A phenylalanine, set in a loop between a glycine and an aspartate, marks this site on a bacterial restriction alleviation protein of the Lar family. The binder is a nanobody. All structures here are models, and every statement about binding rests on computation rather than experiment.

Target sequence: MKKIKCISPDETFFIYKTAFSGYVCPVCGEAGLKERPYDDDGSPSFEMCTCGFEFGFDDSPLASKEAVNGIKENWKRWRVKVIEEAATNRESLKQLEANLRNINIRLAFDLIPVEIEKDEQDGTGQRR

Starting nanobody: EVQLVESGGGLVQAGGSLRLSCAASGFTFSSGNTTWYRQAPGKEREWVAAIGTGGKTNYADSVKGRFTISRDNSKNTVYLQMNSLKPEDTAVYYCNVFGYSKTGPPFDYWGQGTQVTVSS

A model of the two together, with the target as the first chain:
Amino acid sequence: MKKIKCISPDETFFIYKTAFSGYVCPVCGEAGLKERPYDDDGSPSFEMCTCGFEFGFDDSPLASKEAVNGIKENWKRWRVKVIEEAATNRESLKQLEANLRNINIRLAFDLIPVEIEKDEQDGTGQRR
Amino acid sequence: EVQLVESGGGLVQAGGSLRLSCAASGFTFSSGNTTWYRQAPGKEREWVAAIGTGGKTNYADSVKGRFTISRDNSKNTVYLQMNSLKPEDTAVYYCNVFGYSKTGPPFDYWGQGTQVTVSS
């Protein structure tokens, strides 16, 4: 996965691109987006991922009542909903876990999303 | 030049209905979020309802179940259907569009508003 930096007036954040396919959803990790979800300046695509998140709507307090300040915080908020929904079906949860690895996230024992550290992936035993 | 023109306001009895329109020129609604706000005299502007480019909608708790926002792309118009109107819905209603152009700067356009008065 290629990590791409986006710099909006209020926030710096990262999105992911596959080597040969389209862009990855920064919420759920699905690699099936038709458009880049955010441009270099943070401008949204207004595409809706299959996880239900619409870029530019669900991250905008002016548009979505549930939205908070901060693009990354809205991703985290929505990801909780996606995890809760997937947890009711074993196949759905396995697929979500695979997708979340695309955005460097794993589910901890209690289904809490945590960022994957390089040392955990390598199995070296060095930890931060 | 972008213009947003609200219409459809007026005087209506409590329990009645009105449909507001926000017609755009120089802009297409497929490029941004459209939001209805309202402001009663002496009060702060209140967020009412929004519709996203993908058709996703959201409503303030005070209007949920009574108001419906929709978009007709063929007429380049966003609507607010207001049913079961109450005196506390009395306000000037404003249409706002916020979004991004693929080739230009972000935009934040407002209409001049339309008055809704609900008599008891």

Numbering runs sequentially along each chain, not by an antibody scheme. The loop phenylalanine is the target's Phe57, initially contacted by the nanobody's Ala50 and Lys56. A second target phenylalanine, Phe46, lies on a strand against the nanobody's Thr53 and Tyr100. Each mutant is compared with the working design, the best so far.

## Mutant 1: F98M

F98M, in CDR3, is predicted to be neutral. Phe98 has no stable contact with the target, whereas the flexible methionine reaches the target's Leu62. This nonpolar contact brings no evident advantage, and the starting sequence remains the working design.

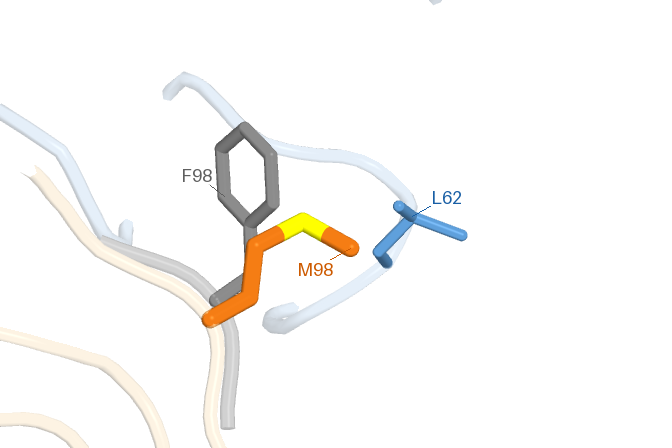
F98M beside the target's Leu62, with the old side chain gray, the new one orange and target residues blue. In every panel, a dashed line is a polar contact in that particular model; a bond that most other predictions lack is treated as absent in the text.

## Mutant 2: G55Y+Y59M

Predicted affinity holds steady with G55Y+Y59M, both in CDR2. Before and after, position 55 only grazes the target's Glu54, and position 59 its Lys65. The nanobody's Thr53 gains a hydrogen bond to the backbone of target Phe46, but neither new side chain engages much, which may explain the tie. Neither is kept.

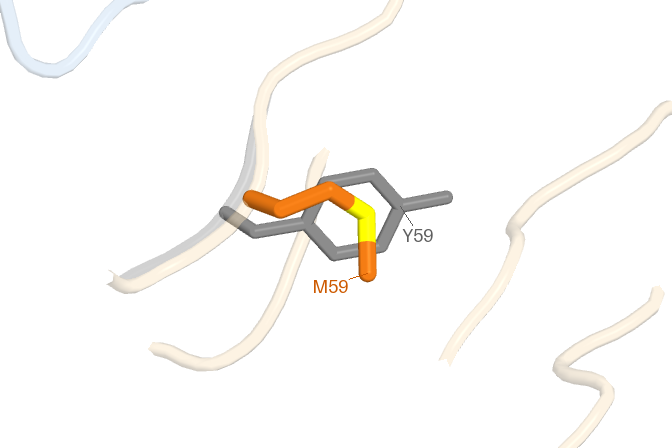
Y59M, with no target residue near enough to be drawn.

## Mutant 3: N33R+Y100G

N33R+Y100G, spanning CDR1 and CDR3, leaves predicted binding about where it was. Like Asn33, Arg33 hydrogen-bonds to the backbone of target Gly56 and rests on Ala63, and it also reaches Phe46. Removing the Tyr100 ring gives up packing against the target's Ser43, Pro44 and Phe46, while the nanobody's Phe98 now meets Phe46. Gains and losses around that ring may cancel. The working design is unchanged.

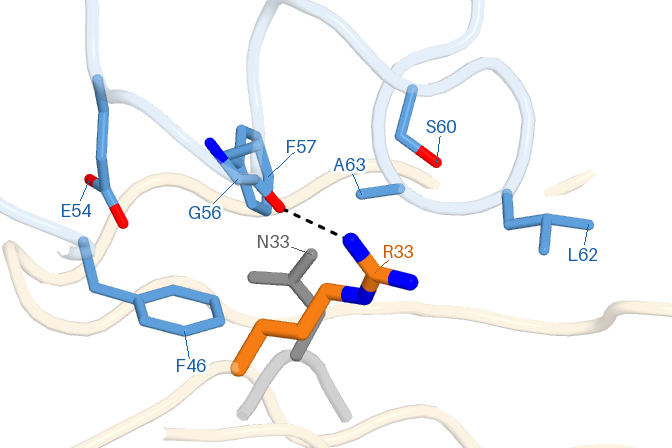
N33R among target residues including Phe46, Gly56 and Ala63.

## Mutant 4: N33D+T57G

N33D+T57G is predicted to diminish binding sharply. The mutant has no reliable pose, so only the old contacts offer clues. In CDR1, aspartate lacks the amide hydrogen that Asn33 can donate to the target's Gly56 backbone, and it brings negative charge to an acidic site. Thr57 only brushes target Phe57, but glycine could loosen CDR2. Either change may be responsible, and both are dropped.

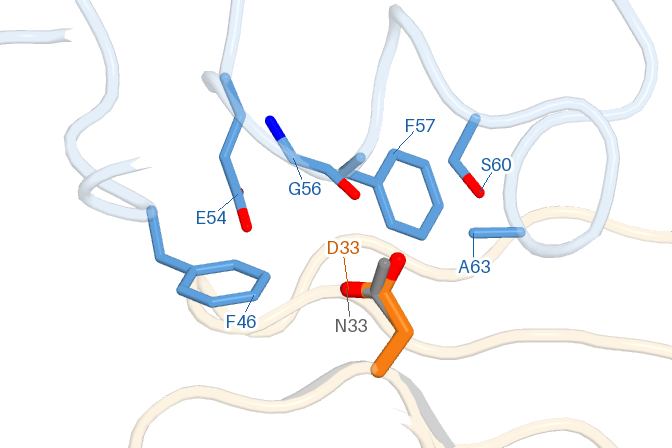
N33D laid onto the earlier design's pose, near target Phe46, Glu54 and Gly56.

## Mutant 5: N33R

With N33R alone, predicted affinity falls. Asn33's contacts with target Gly56 and Ala63 give way to an uncertain pose. Since the same CDR1 arginine is tolerated alongside Y100G, it may compete with Tyr100 for room near the target's Phe46, though that is only an inference. Asn33 stays.

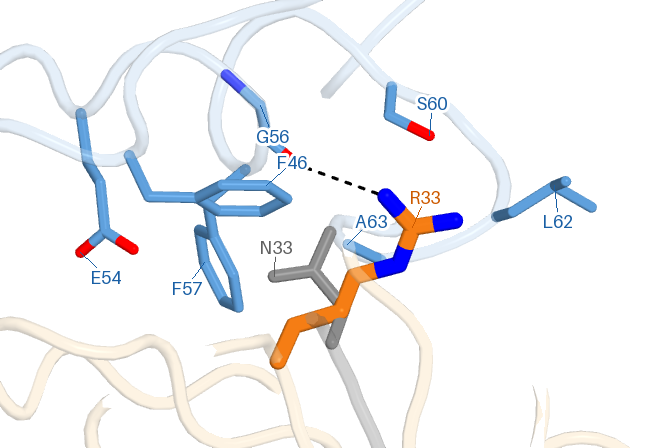
N33R with target neighbours including Phe46, Gly56, Leu62 and Ala63.

## Mutant 6: G52A

G52A, in CDR2, is predicted to be deleterious. Gly52 lies just within reach of the target's Glu54 and Phe57, and the alanine mutant cannot be placed with confidence. Even a methyl group may crowd this spot, or the loop may need glycine's backbone freedom. The glycine is retained.

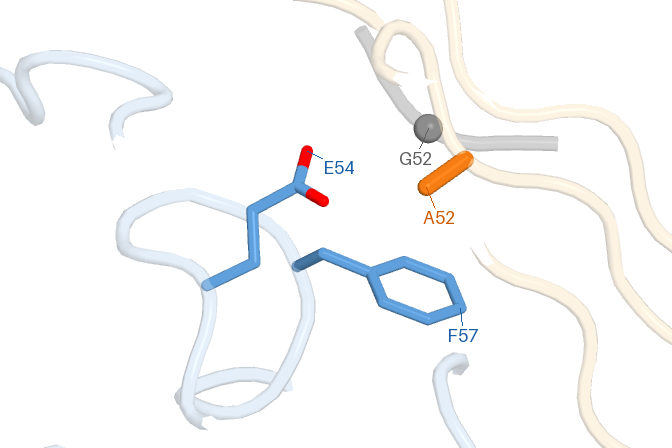
G52A next to the target's Glu54 and Phe57.

## Mutant 7: I51L+K102L

Predicted affinity drops steeply for I51L+K102L. Ile51, in CDR2, scarcely meets target Phe57, and Lys102, in CDR3, has no lasting contact. The mutant yields no dependable pose, and the old contacts do not explain the loss. Altered loop shape or the removal of a positive charge could contribute. Both changes are discarded.

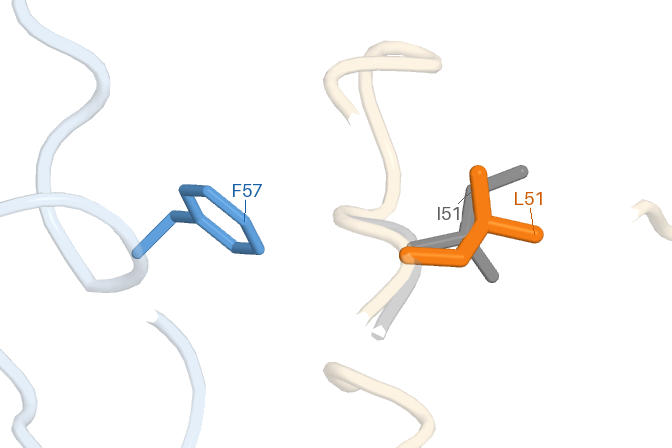
I51L near the target's Phe57.

## Mutant 8: A50V+G54K

The CDR2 pair A50V+G54K is predicted to boost binding. Val50 keeps alanine's packing against target Phe57 and Ala63, with more nonpolar surface. Gly54 offers only a backbone hydrogen bond to the target's Glu54, whereas Lys54 lies along Glu47, Met48 and Glu54 and forms a salt bridge with Glu47.

Elsewhere, the nanobody's Thr53 gains hydrogen bonds to target Glu54 and the Phe46 backbone, and Asn58 gains one to the Ala63 backbone, although Asn33 slips off Ala63. Fuller packing and complementary charge are both plausible causes, and this mutant cannot separate them. It becomes the working design.

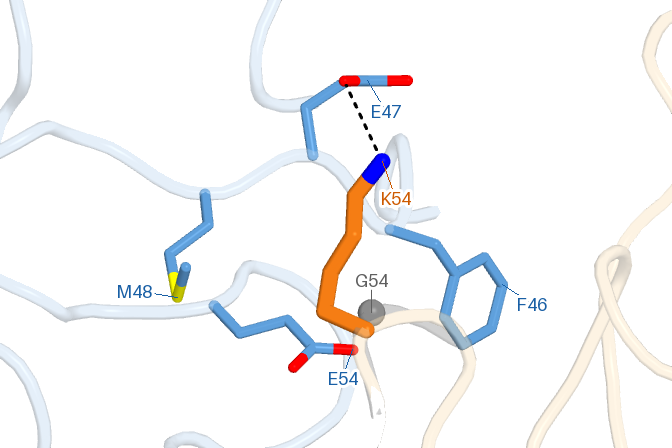
G54K beside the target's Phe46, Glu47, Met48 and Glu54.

## Mutant 9: G32S+K56R

G32S+K56R is predicted to diminish binding. In CDR1, Ser32 loses glycine's faint contact with target Phe46. In CDR2, Lys56 hydrogen-bonds to the target's Gly52 backbone, packs against Phe57 and Asp58, and pairs with Asp58's charge. Arg56 forms salt bridges with Glu54 and Asp58 and still meets Phe57, but loses the backbone bond and the packing on Asp58.

The nanobody's Thr53 also loses its bond to the Phe46 backbone, and Asn58 leaves target Lys65. Extra charge pairing apparently fails to offset a poorer fit, though the serine may share the blame. Neither change is kept.

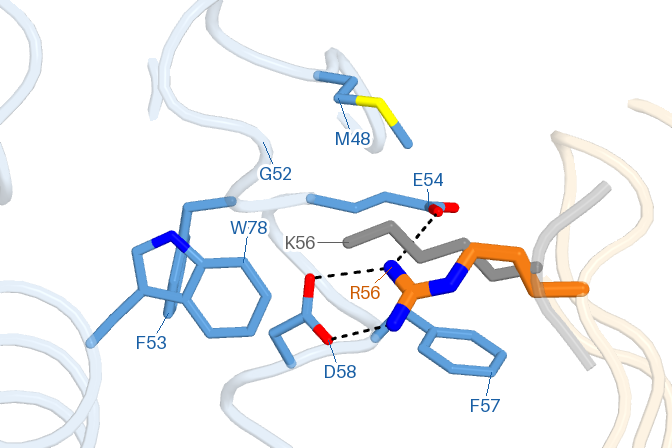
K56R among target residues including Gly52, Glu54, Phe57 and Asp58.

## Mutant 10: K54R+N58Y

K54R+N58Y, both in CDR2, is predicted to be strongly deleterious. No trustworthy pose emerges. Arginine preserves the charge that Lys54 presents to target Glu47, but with a broader tip. Tyrosine puts a bulky ring where Asn58 bonds to the target's Ala63 backbone and rests on Lys65. Either could disturb the fit, and the working design stands.

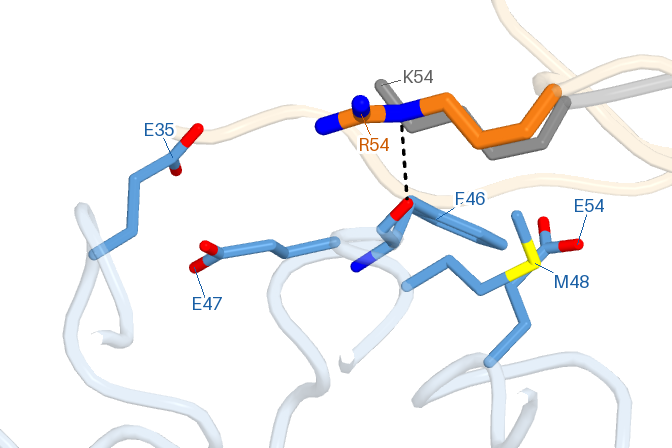
K54R with target neighbours including Glu47, Met48 and Glu54.

## Mutant 11: N33R+K54N

With N33R+K54N, predicted affinity falls a long way. Arg33, in CDR1, keeps the bond to the target's Gly56 backbone and adds packing on Phe46, as does the nanobody's Phe98. Asn54, in CDR2, touches target Met48 and hydrogen-bonds to Glu54, but being short and uncharged it gives up Glu47. The nanobody's Trp47 and Asn58 both lose contact with target Lys65. Because N33R is already unfavorable alone in an earlier background, the loss cannot be assigned to the missing salt bridge. The pair is set aside.

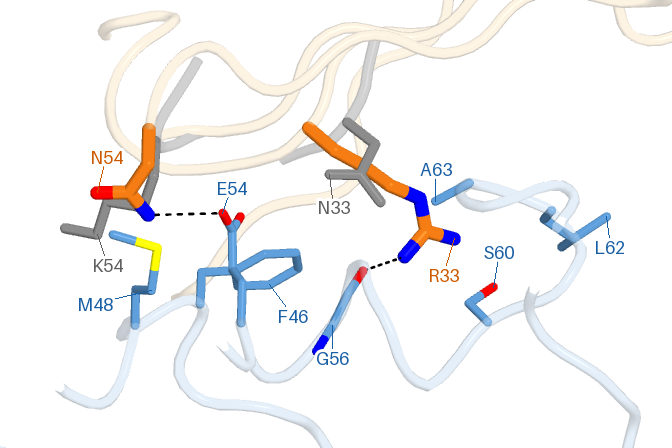
K54N and N33R with target residues including Phe46, Met48, Glu54 and Gly56.

## Mutant 12: K56Y

K56Y causes a large fall in predicted affinity, and the mutant has no convincing pose. Lysine at this CDR2 position lays its chain against target Phe57 and offers its charged tip to Asp58 and the Gly52 backbone. A rigid, neutral ring cannot reproduce that combination. Together with the arginine mutant, this suggests that both charge and a slender shape matter. Lys56 stays.

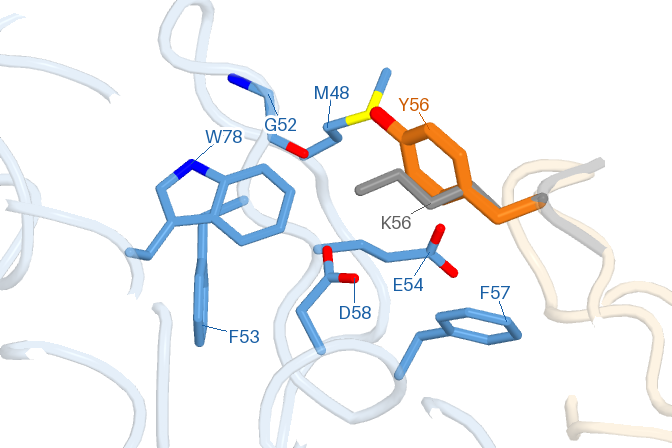
K56Y laid onto the earlier design's pose, near target Gly52, Phe57 and Asp58.

## Mutant 13: S31L+T35I

S31L+T35I, in CDR1, is predicted to be beneficial. Leu31, like the serine, only skims target Phe46. Thr35 bonds to the target's Leu62 backbone in the starting model but has no steady contact in the working design, and Ile35 touches Leu62 lightly. The nanobody's Asn58 loses its packing on target Lys65. These contacts do little to explain the gain, though added nonpolar surface at the rim may help. Both changes carry forward.

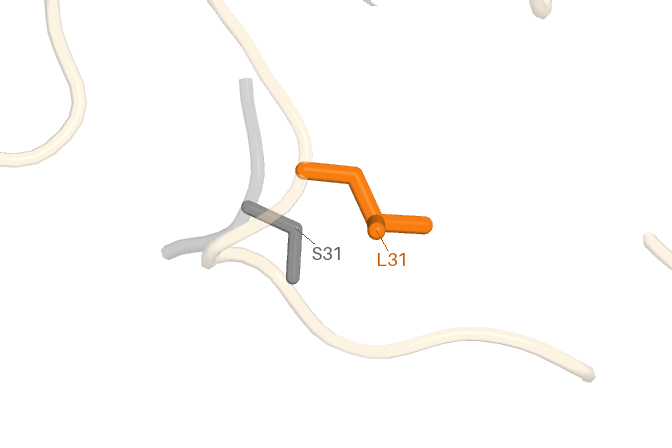
S31L, with no target residue within drawing range.

## Mutant 14: T53V

Predicted affinity rises with T53V, which swaps a hydroxyl for a methyl in CDR2. Thr53 packs against target Phe46 and hydrogen-bonds to its backbone and to Glu54. Val53 retains the packing and bonds to Glu54 through its own backbone. The neighbouring Lys54 gains a backbone bond to target Glu54 while losing Glu47, salt bridge included. A fully nonpolar side chain seems to suit the Phe46 ring well enough to outweigh the polar contacts surrendered. Val53 joins the working design.

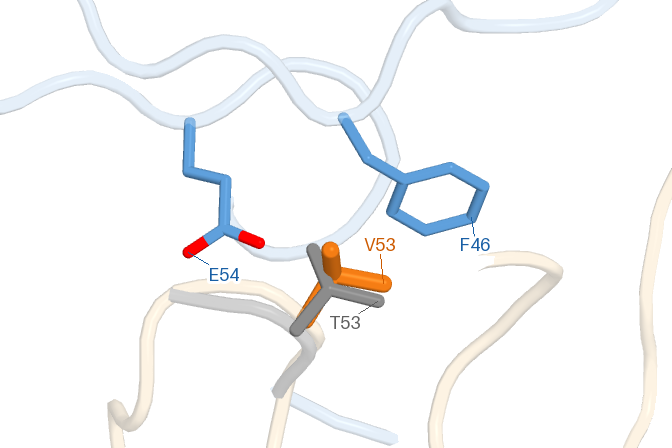
T53V between the target's Phe46 and Glu54.

## Mutant 15: N33R+Y100A

N33R+Y100A is predicted to diminish binding. Arg33, in CDR1, again keeps the bond to target Gly56 and reaches Phe46. Ala100, in CDR3, still touches Phe46 but loses tyrosine's contacts with Ser43 and Pro44. The nanobody's Ile35 and Phe98 gain packing on target Leu62 and Phe46 respectively, while Lys54 loses its backbone bond to Glu54. Trimming position 100 is evidently not enough to make the arginine pay off here, and neither change is adopted.

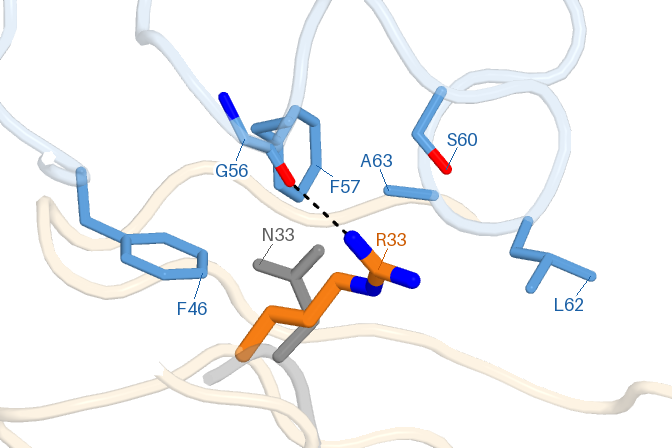
N33R near target residues including Phe46, Gly56 and Leu62.

## What the target wants

The best design is mutant 14, which carries S31L+T35I+A50V+T53V+G54K. It has a confidently modelled interface and is predicted to bind far better than the start.

Final nanobody: EVQLVESGGGLVQAGGSLRLSCAASGFTFSLGNTIWYRQAPGKEREWVAVIGVKGKTNYADSVKGRFTISRDNSKNTVYLQMNSLKPEDTAVYYCNVFGYSKTGPPFDYWGQGTQVTVSS

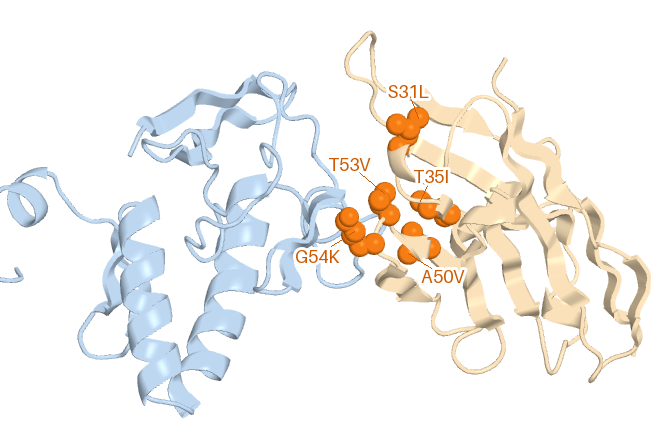
The final complex, with the target pale blue, the binder pale orange and side chains that differ from the start as orange spheres.

The predictions favor an interface led by CDR2, with compact nonpolar side chains against the target's phenylalanines: Val53 on Phe46, and Val50 on Phe57 and Ala63. They favor glycine at binder position 52 and lysine at 56, where it serves target Gly52, Phe57 and Asp58 together. Lys54 packs against target Glu54, although its benefit is never isolated and its salt bridge to Glu47 proves dispensable. Leu31 and Ile35 are favored as a pair.

Around this core, the nanobody's Asn33, Trp47 and Asn58 hydrogen-bond to the target backbone at Gly56, Leu62 and Ala63 respectively. Binder Tyr59 bonds through its backbone to target Lys65, Asp61 pairs with that lysine's charge, and Tyr100 covers target Ser43, Pro44 and Phe46.

The predictions argue against alanine at binder position 52, tyrosine at 56 and arginine at 33, which at best breaks even. Asp33, Arg54, Asn54, Arg56, Tyr58 and I51L+K102L are suspect too, but appear only in paired changes. Overall, the models reward small gains in nonpolar fit that preserve backbone hydrogen bonds, and an added salt bridge is no guarantee of better predicted binding.